Scientist: The target is a PaaI family thioesterase from Bacillota.

Target sequence: MPNIEKLKQFFAKDLFALSLGIEIVDIKEHQATCELILKETHYNAGGSVQGGVLFTLGDFAFAVASNSAGFLTVSLNNTISYFSPPKGNKLTATATRLNSTKRTCIYEVSLLDTYDTLVAKMTVTGYIKDIPLDVV

Starting binder sequence: SVNMSTEEKAAKLARYEAVKSGRAKLSEEEREEAEEFYKELHPLFSKGESTELEDDLLYVLRDILF

The two are predicted to dock like this:
Amino acid sequence: MPNIEKLKQFFAKDLFALSLGIEIVDIKEHQATCELILKETHYNAGGSVQGGVLFTLGDFAFAVASNSAGFLTVSLNNTISYFSPPKGNKLTATATRLNSTKRTCIYEVSLLDTYDTLVAKMTVTGYIKDIPLDVV
Amino acid sequence: SVNMSTEEKAAKLARYEAVKSGRAKLSEEEREEAEEFYKELHPLFSKGESTELEDDLLYVLRDILF
Repeated sequence: MPNIEKLKQFFAKDLFALSLGIEIVDIKEHQATCELILKETHYNAGGSVQGGVLFTLGDFAFAVASNSAGFLTVSLNNTISYFSPPKGNKLTATATRLNSTKRTCIYEVSLLDTYDTLVAKMTVTGYIKDIPLDVV
Repeated sequence: SVNMSTEEKAAKLARYEAVKSGRAKLSEEEREEAEEFYKELHPLFSKGESTELEDDLLYVLRDILF
């Protein structure tokens, strides 16, 4: 069972994610959920939510889920598809493990807006290093 | 190191491999035991003090629990 308090402490050092306001909401077997409350700095000049905000939220959810086992895990490939503009002021990313081997993992990330509309989806391939993390 | 004999650890590995492959499920009590076992194995791995069998246990438990 993942240790959410140790993971929050570890990821508090991710100043980029912190600067966006990304928070860890829930962690369970093979899954992590993160959220972000949209603010003015997340929008481009045309009034649209920046795609990079969605990407970073989803990548962070992957990082939380994949590193929860106490092995440093990094992404090798990220693919994101944007389906529709988010509505409301809350984004939620849920990263779910599809498969893993000794050295690799594959996650799917669903990104929802305030009304639970799927606004984007990611597929992430990760590499699992034999470098322990103090999060177990 | 953990208190189990090599034979007991090998039996646990076979049990956990069956769980990983969907041939078995852990009871609530077995899951709690597995979680504590992972917490014992992880620091041994981190210190370079784990055996090959203990590493195998750590990896299969990683797949089950995380």

Colleague: All structures and binding effects here are model predictions, and experiments might show something different.

Scientist: The first variant is L58→F/R62→Q. Binder L58 rests on target F71, while R62 lies against target A69, F71 and I128 and hydrogen-bonds to the K102 backbone. What happens?

Colleague: The pair is predicted to impair binding severely, and no reliable pose emerges. Glutamine may lack arginine's reach, or phenylalanine may crowd F71.

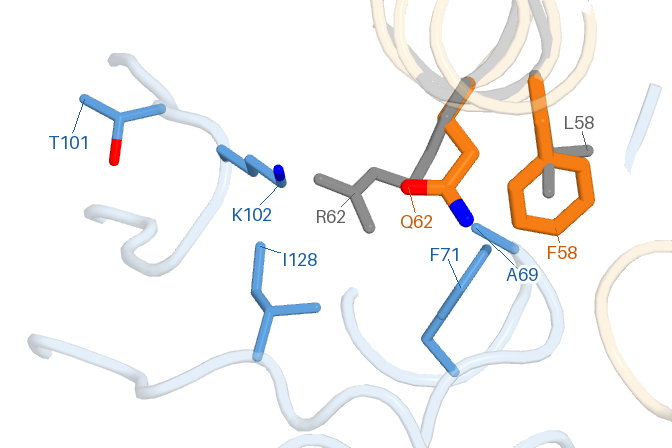
Binder swaps L58→F/R62→Q overlaid on the earlier pose near target A69, F71, K102 and I128, with old side chains gray, new ones orange and target residues blue. Here and below, any dashes link polar atoms that lie close in one sampled model; the text follows the consensus of the predictions, so the two can differ.

Scientist: What about E35→Y/F66→I? Binder E35 touches target M1 and bonds to its backbone. F66 nestles against target M1, P2, S68 and A69, with backbone hydrogen bonds to H30.

Colleague: It scores far below the starting design, with no dependable placement. Branched isoleucine may fill the flat ring's space poorly, though either swap could be responsible.

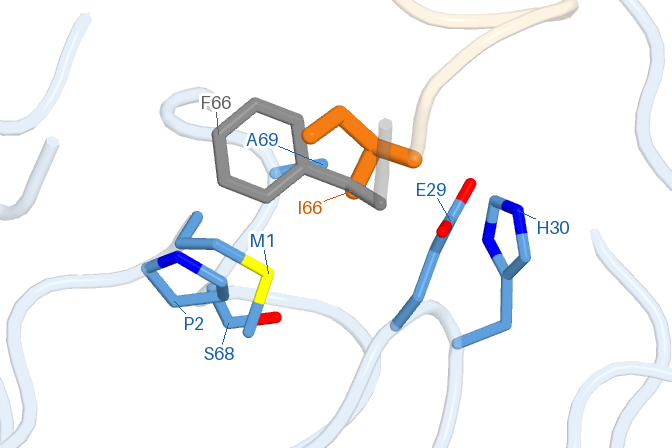
Binder F66→I with target M1, P2, H30, S68 and A69.

Scientist: And E29→A/E35→Y? The binder's own E29 has no lasting target contact, and E35 sits on target M1.

Colleague: The modelled interaction gets much stronger, making this the baseline. Y35 lies against target M1, P2 and E29 and hydrogen-bonds to that glutamate. Binder R31 gains packing on target E29, Y38 on A69 and K39 on V136, while Y59 leaves F71 and F66 leaves M1.

Tyrosine plausibly covers more surface and removes a negative charge near the target's glutamate, though A29, still out of contact, may contribute. This also points to F66→I as the previous variant's problem.

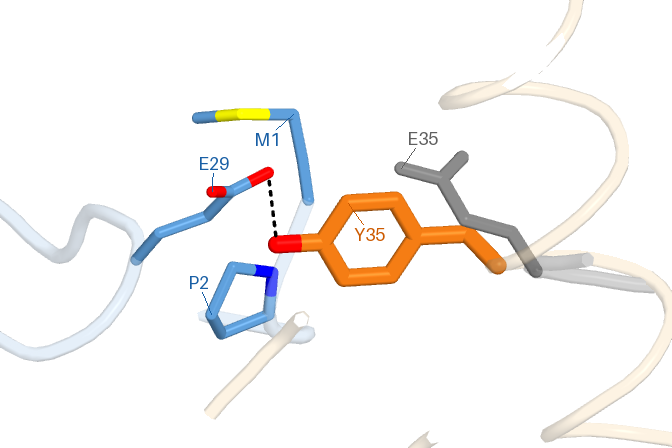
Binder E35→Y with target M1, P2 and E29.

Scientist: From that baseline, how does Y35→A/T51→S fare? Y35 spans target M1, P2 and E29, and T51 is a loop residue without steady target contact.

Colleague: The predicted effect is strongly negative. A35 reaches only M1, and S51 makes no contact. Binder F66 regains M1, but R31 and K39 lose their packing. Losing the ring and its hydroxyl is the likelier cause.

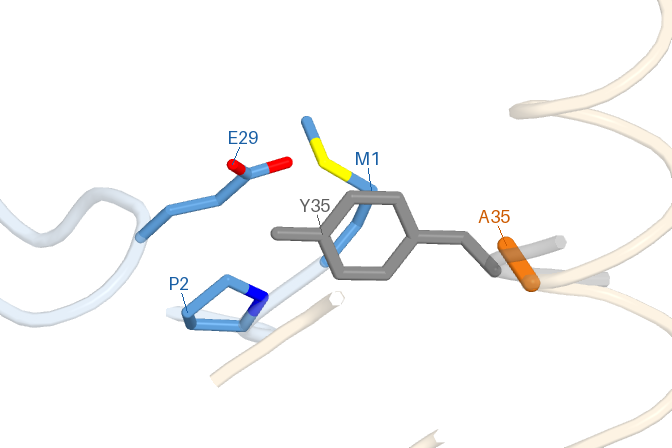
Binder Y35→A with target M1, P2 and E29.

Scientist: Next is F45→Y/L65→R. Binder F45 leans on target F71, and L65 only grazes target E29 and H30.

Colleague: This scores far below the baseline. Y45 keeps F71, adds target D130 and P132, and hydrogen-bonds to D130. R65 bonds to the target's L98 backbone, and R62 gains hydrogen bonds too. However, binder R31 loses its salt bridge to target E29, and Y38 its packing on A69. The new bonds may come at the cost of shifting the binder.

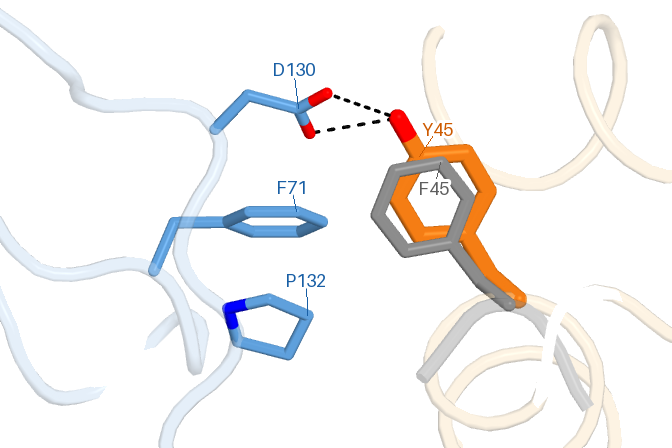
Binder F45→Y with target F71, D130 and P132.

Scientist: What of R31→K/Y38→F? Binder R31 forms that salt bridge, while Y38 touches target A69 and V136 and hydrogen-bonds to the A69 backbone.

Colleague: These swaps are expected to hurt badly, and the pose becomes uncertain. Both look conservative, but phenylalanine lacks the bonding hydroxyl, and lysine lacks arginine's broad, flat charged tip. Either could matter.

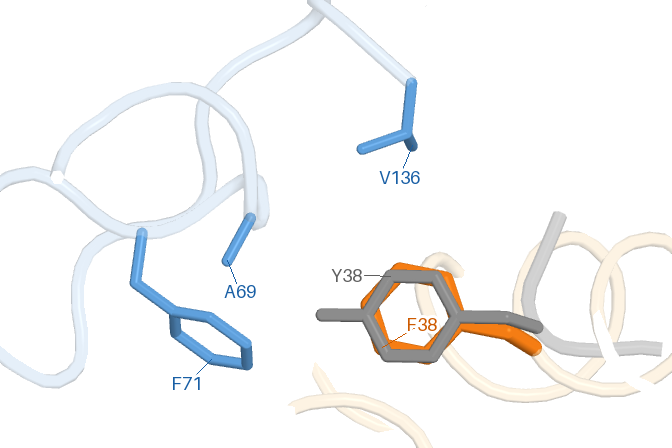
Binder Y38→F with target A69, F71 and V136.

Scientist: And T6→V/S27→T? Neither binder residue consistently meets the target.

Colleague: Predicted binding is essentially unchanged, so the baseline stays. Both new residues remain off the interface. A backbone hydrogen bond between binder F66 and target H30 disappears, apparently at little cost.

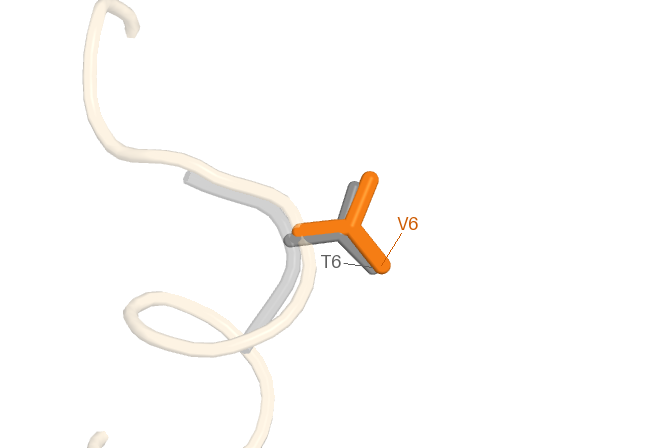
Binder T6→V, with no target residue near enough to draw.

Scientist: How about Y38→F/K39→E? Y38 bonds to the target's A69 backbone, and both residues touch target V136.

Colleague: The modelled interaction gets far weaker, without a trustworthy pose. Both variants carrying F38 fare this way, which suggests the hydroxyl matters. Still, the charge reversal at 39 could do its own damage.

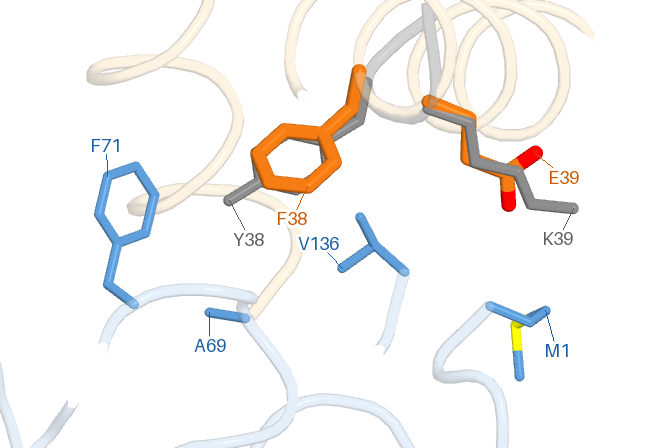
Binder Y38→F/K39→E with target M1, A69, F71 and V136.

Scientist: Then Y35→N/F66→M. Binder Y35 covers target M1, P2 and E29, and F66 sits against target P2, S68 and A69.

Colleague: Together they are predicted to impair binding greatly. N35 keeps only M1. M66 retains the backbone bonds to target H30 and touches M1, P2 and A69, but misses S68. Binder Y38 also loses its packing on A69. Giving up both rings probably leaves this region loosely filled.

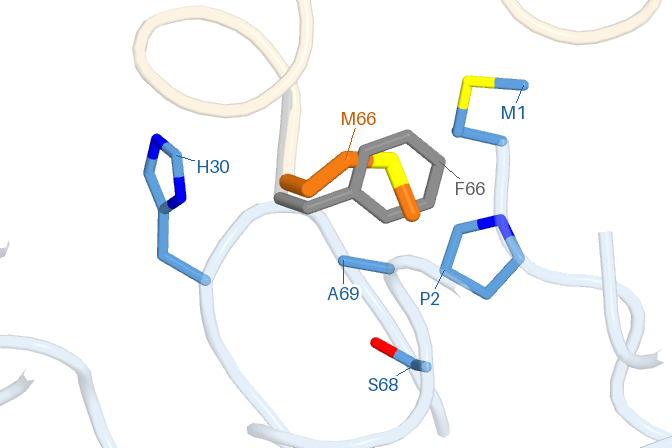
Binder F66→M with target M1, P2, H30, S68 and A69.

Scientist: What does K39→M/L58→Q do? Binder K39 rests on target V136, and L58 on target F71.

Colleague: It scores far below the baseline, and the binder finds no convincing position. Polar glutamine is plausibly a poor partner for F71's oily ring, although the effect of M39 can't be separated out.

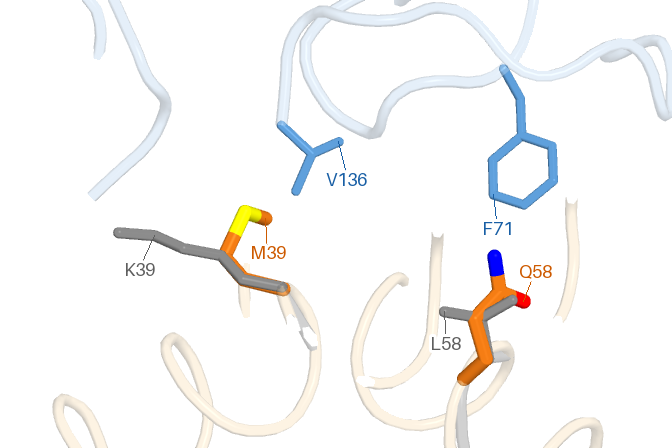
Binder K39→M/L58→Q overlaid on the earlier pose near target F71 and V136.

Scientist: Consider R31→L/Y35→L. Both original residues pack against target E29, R31 adding a salt bridge and Y35 a hydrogen bond. Y35 also covers M1 and P2.

Colleague: The predicted effect is large and negative. L31 merely brushes target M1, and L35 holds only M1. New bonds from binder R62 and L65 to the target backbone don't compensate. Leucine offers a carboxylate neither charge nor hydrogen bonds, which likely explains the loss.

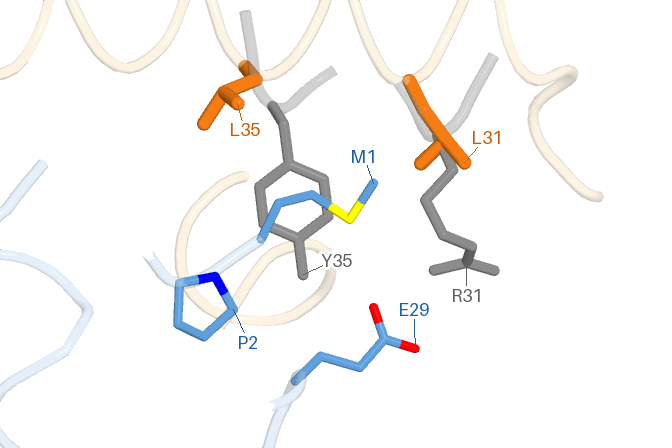
Binder R31→L/Y35→L with target M1, P2 and E29.

Scientist: And Y35→L/L58→H? That changes the binder's contact with target M1, P2 and E29, and one with F71.

Colleague: This is expected to hurt a great deal, and no pose is well supported. Leucine lacks tyrosine's reach and hydroxyl, while histidine brings polar atoms toward F71. The fit may suffer in both places.

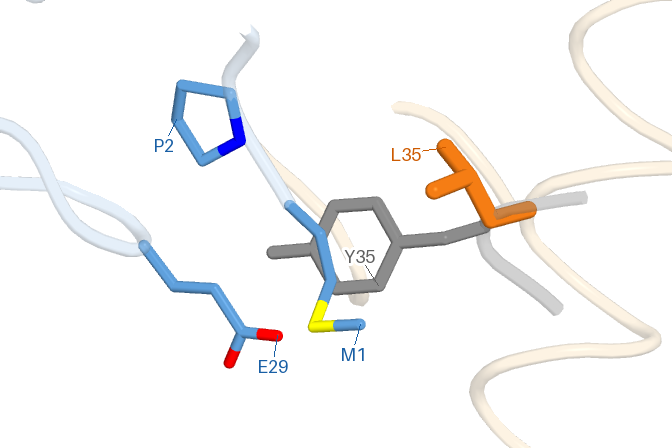
Binder Y35→L with target M1, P2 and E29.

Scientist: How does R31→A/D63→E do? Binder R31 pairs with target E29. D63 forms a salt bridge and a backbone hydrogen bond with target R97, and also bonds to S100.

Colleague: The modelled interaction weakens sharply. A31 makes no stable contact. E63 keeps R97 and adds a backbone bond to target H30, but loses S100, and binder Y38 loses its packing on A69. The missing salt bridge at 31 may be costly, and glutamate may be too long to engage R97 and S100 together.

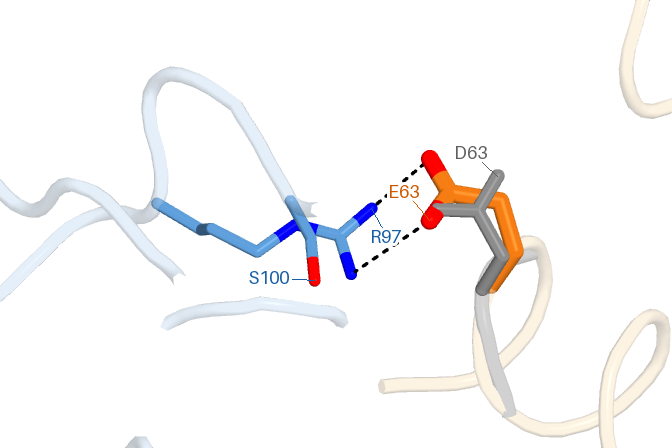
Binder D63→E with target R97 and S100.

Scientist: What about L58→W/D63→S? L58 touches target F71, and D63 links target R97 and S100.

Colleague: The pair is predicted to impair binding heavily, leaving the pose unresolved. Serine cannot form the salt bridge, and tryptophan may be too bulky beside F71.

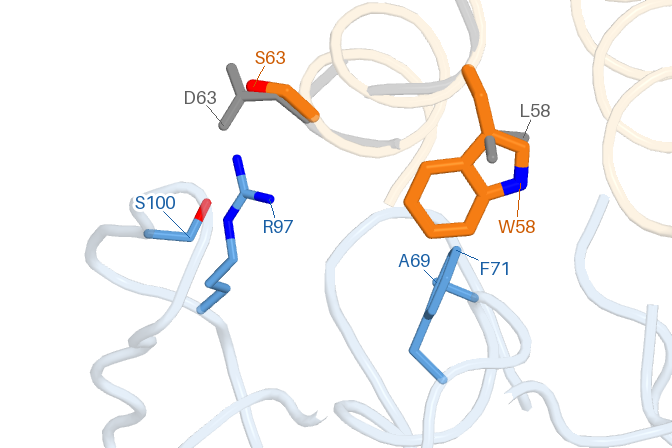
Binder L58→W/D63→S overlaid on the earlier pose near target A69, F71, R97 and S100.

Scientist: Next, S46→L/L65→R. Binder S46 sits against target P132, and L65 skims target E29 and H30.

Colleague: It scores far below the baseline. L46 touches target P132 and D134, while R65 hardly reaches R97 and L98. Binder F45, Y59 and R62 gain contacts, but R31 lets go of target E29, and Y35 of P2. Both variants with R65 lose the R31 salt bridge, so that arginine may be displacing the binder, though it never appears alone.

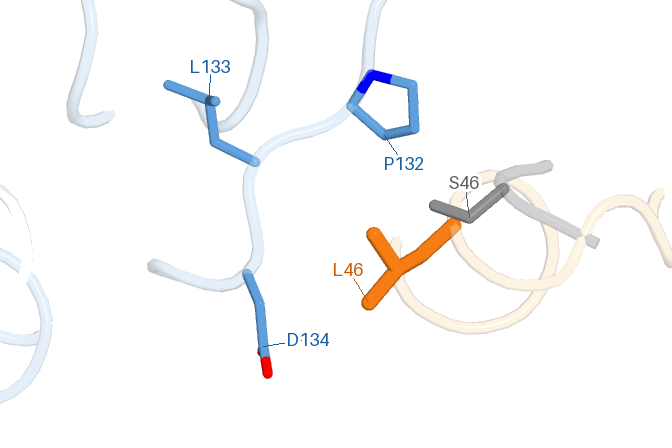
Binder S46→L with target P132, L133 and D134.

Scientist: And L58→M/I64→N? L58 rests on target F71, while I64 makes only glancing contact with target E29 and H30.

Colleague: It scores level with the baseline, which is retained. M58 still lies on F71, and N64 remains peripheral. Methionine is nonpolar, flexible and close to leucine in size, so it probably fills the same space.

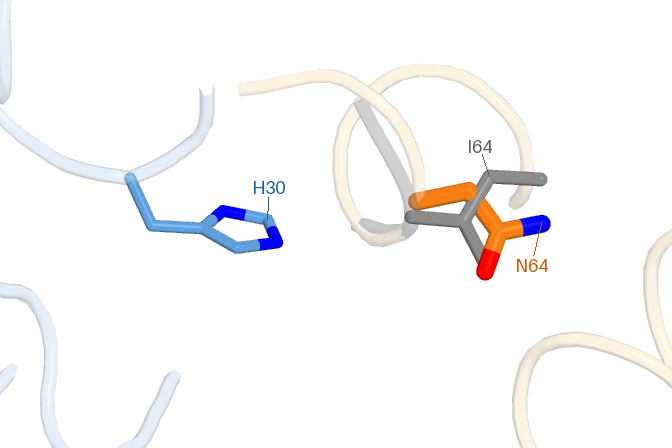
Binder I64→N with target H30.

Scientist: What comes of Y35→W/L58→A? Y35 meets target M1, P2 and E29, and L58 meets target F71.

Colleague: The predicted effect is heavily negative. W35 keeps tyrosine's partners, including the hydrogen bond to E29, and binder R62 gains a bond to the target's T101 backbone. A58, however, no longer reaches F71. That gap is the likelier cause, though tryptophan isn't cleared.

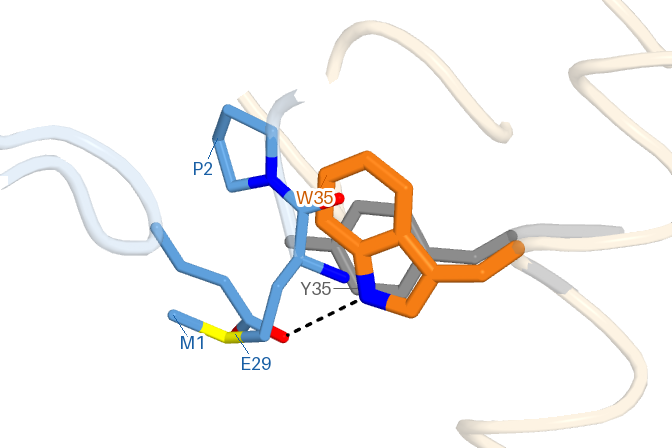
Binder Y35→W with target M1, P2 and E29.

Scientist: How about E36→V/P43→A? Both lie in the binder's second helix, without steady target contact.

Colleague: They are predicted to improve binding clearly, so this becomes the baseline. Neither new residue touches the target, and binder F66 loses a backbone bond to target H30, so the contacts don't explain the gain. Replacing proline might steady the helix carrying H42, F45 and S46, but V36 could contribute too.

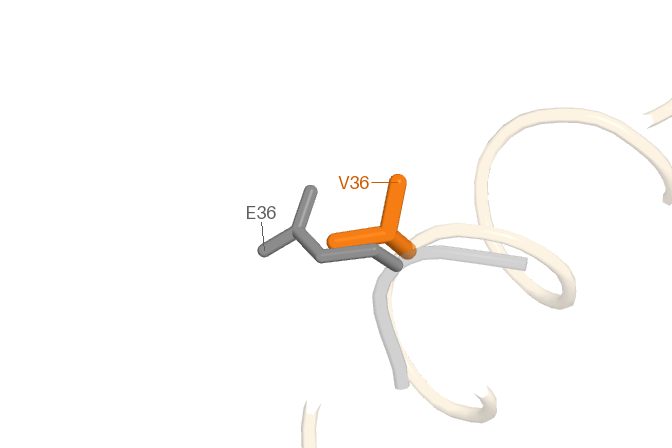
Binder E36→V, with no target residue near enough to draw.

Scientist: Which design is best overall?

Colleague: That last one, which carries E29→A/E35→Y/E36→V/P43→A. It scores far above the starting design and has a confidently predicted interface.

Final binder sequence: SVNMSTEEKAAKLARYEAVKSGRAKLSEAEREEAYVFYKELHALFSKGESTELEDDLLYVLRDILF

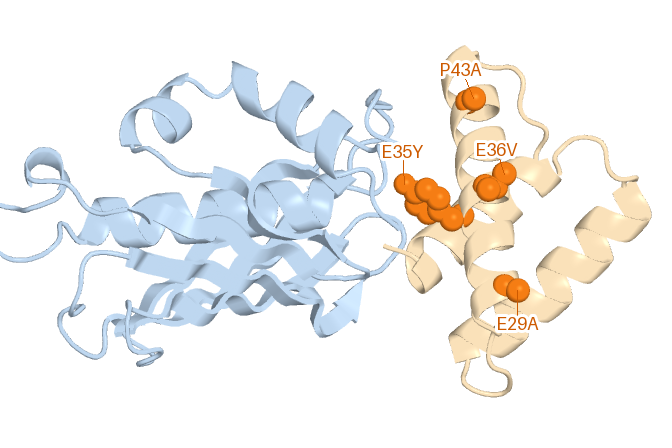
The final complex, with the target pale blue, the binder pale orange and side chains that differ from the start as orange spheres.

Scientist: So what does this target want from a binder?

Colleague: The predictions favor an interface carried by the second and third helices and the tail, though paired swaps leave individual contributions uncertain. They favor arginine at binder position 31 for target E29, and tyrosine at 35 over M1 and P2. In the final model, that tyrosine bonds to the M1 backbone instead of E29. Position 38 appears to need tyrosine's hydroxyl for the A69 backbone, with K39 beside it on V136.

Around target F71, they favor F45, the long side chain of R62, and a medium-sized nonpolar residue at 58, leucine or methionine. Aspartate at 63 suits target R97 and S100, and phenylalanine at 66 suits P2, S68 and A69. Binder H42, never swapped, bonds to the target's G70 backbone, while S46 rests on P132.

The predictions argue against small or aliphatic residues at 35, tiny, polar or bulky ones at 58, arginine at 65, and new contacts gained at the expense of the R31 salt bridge.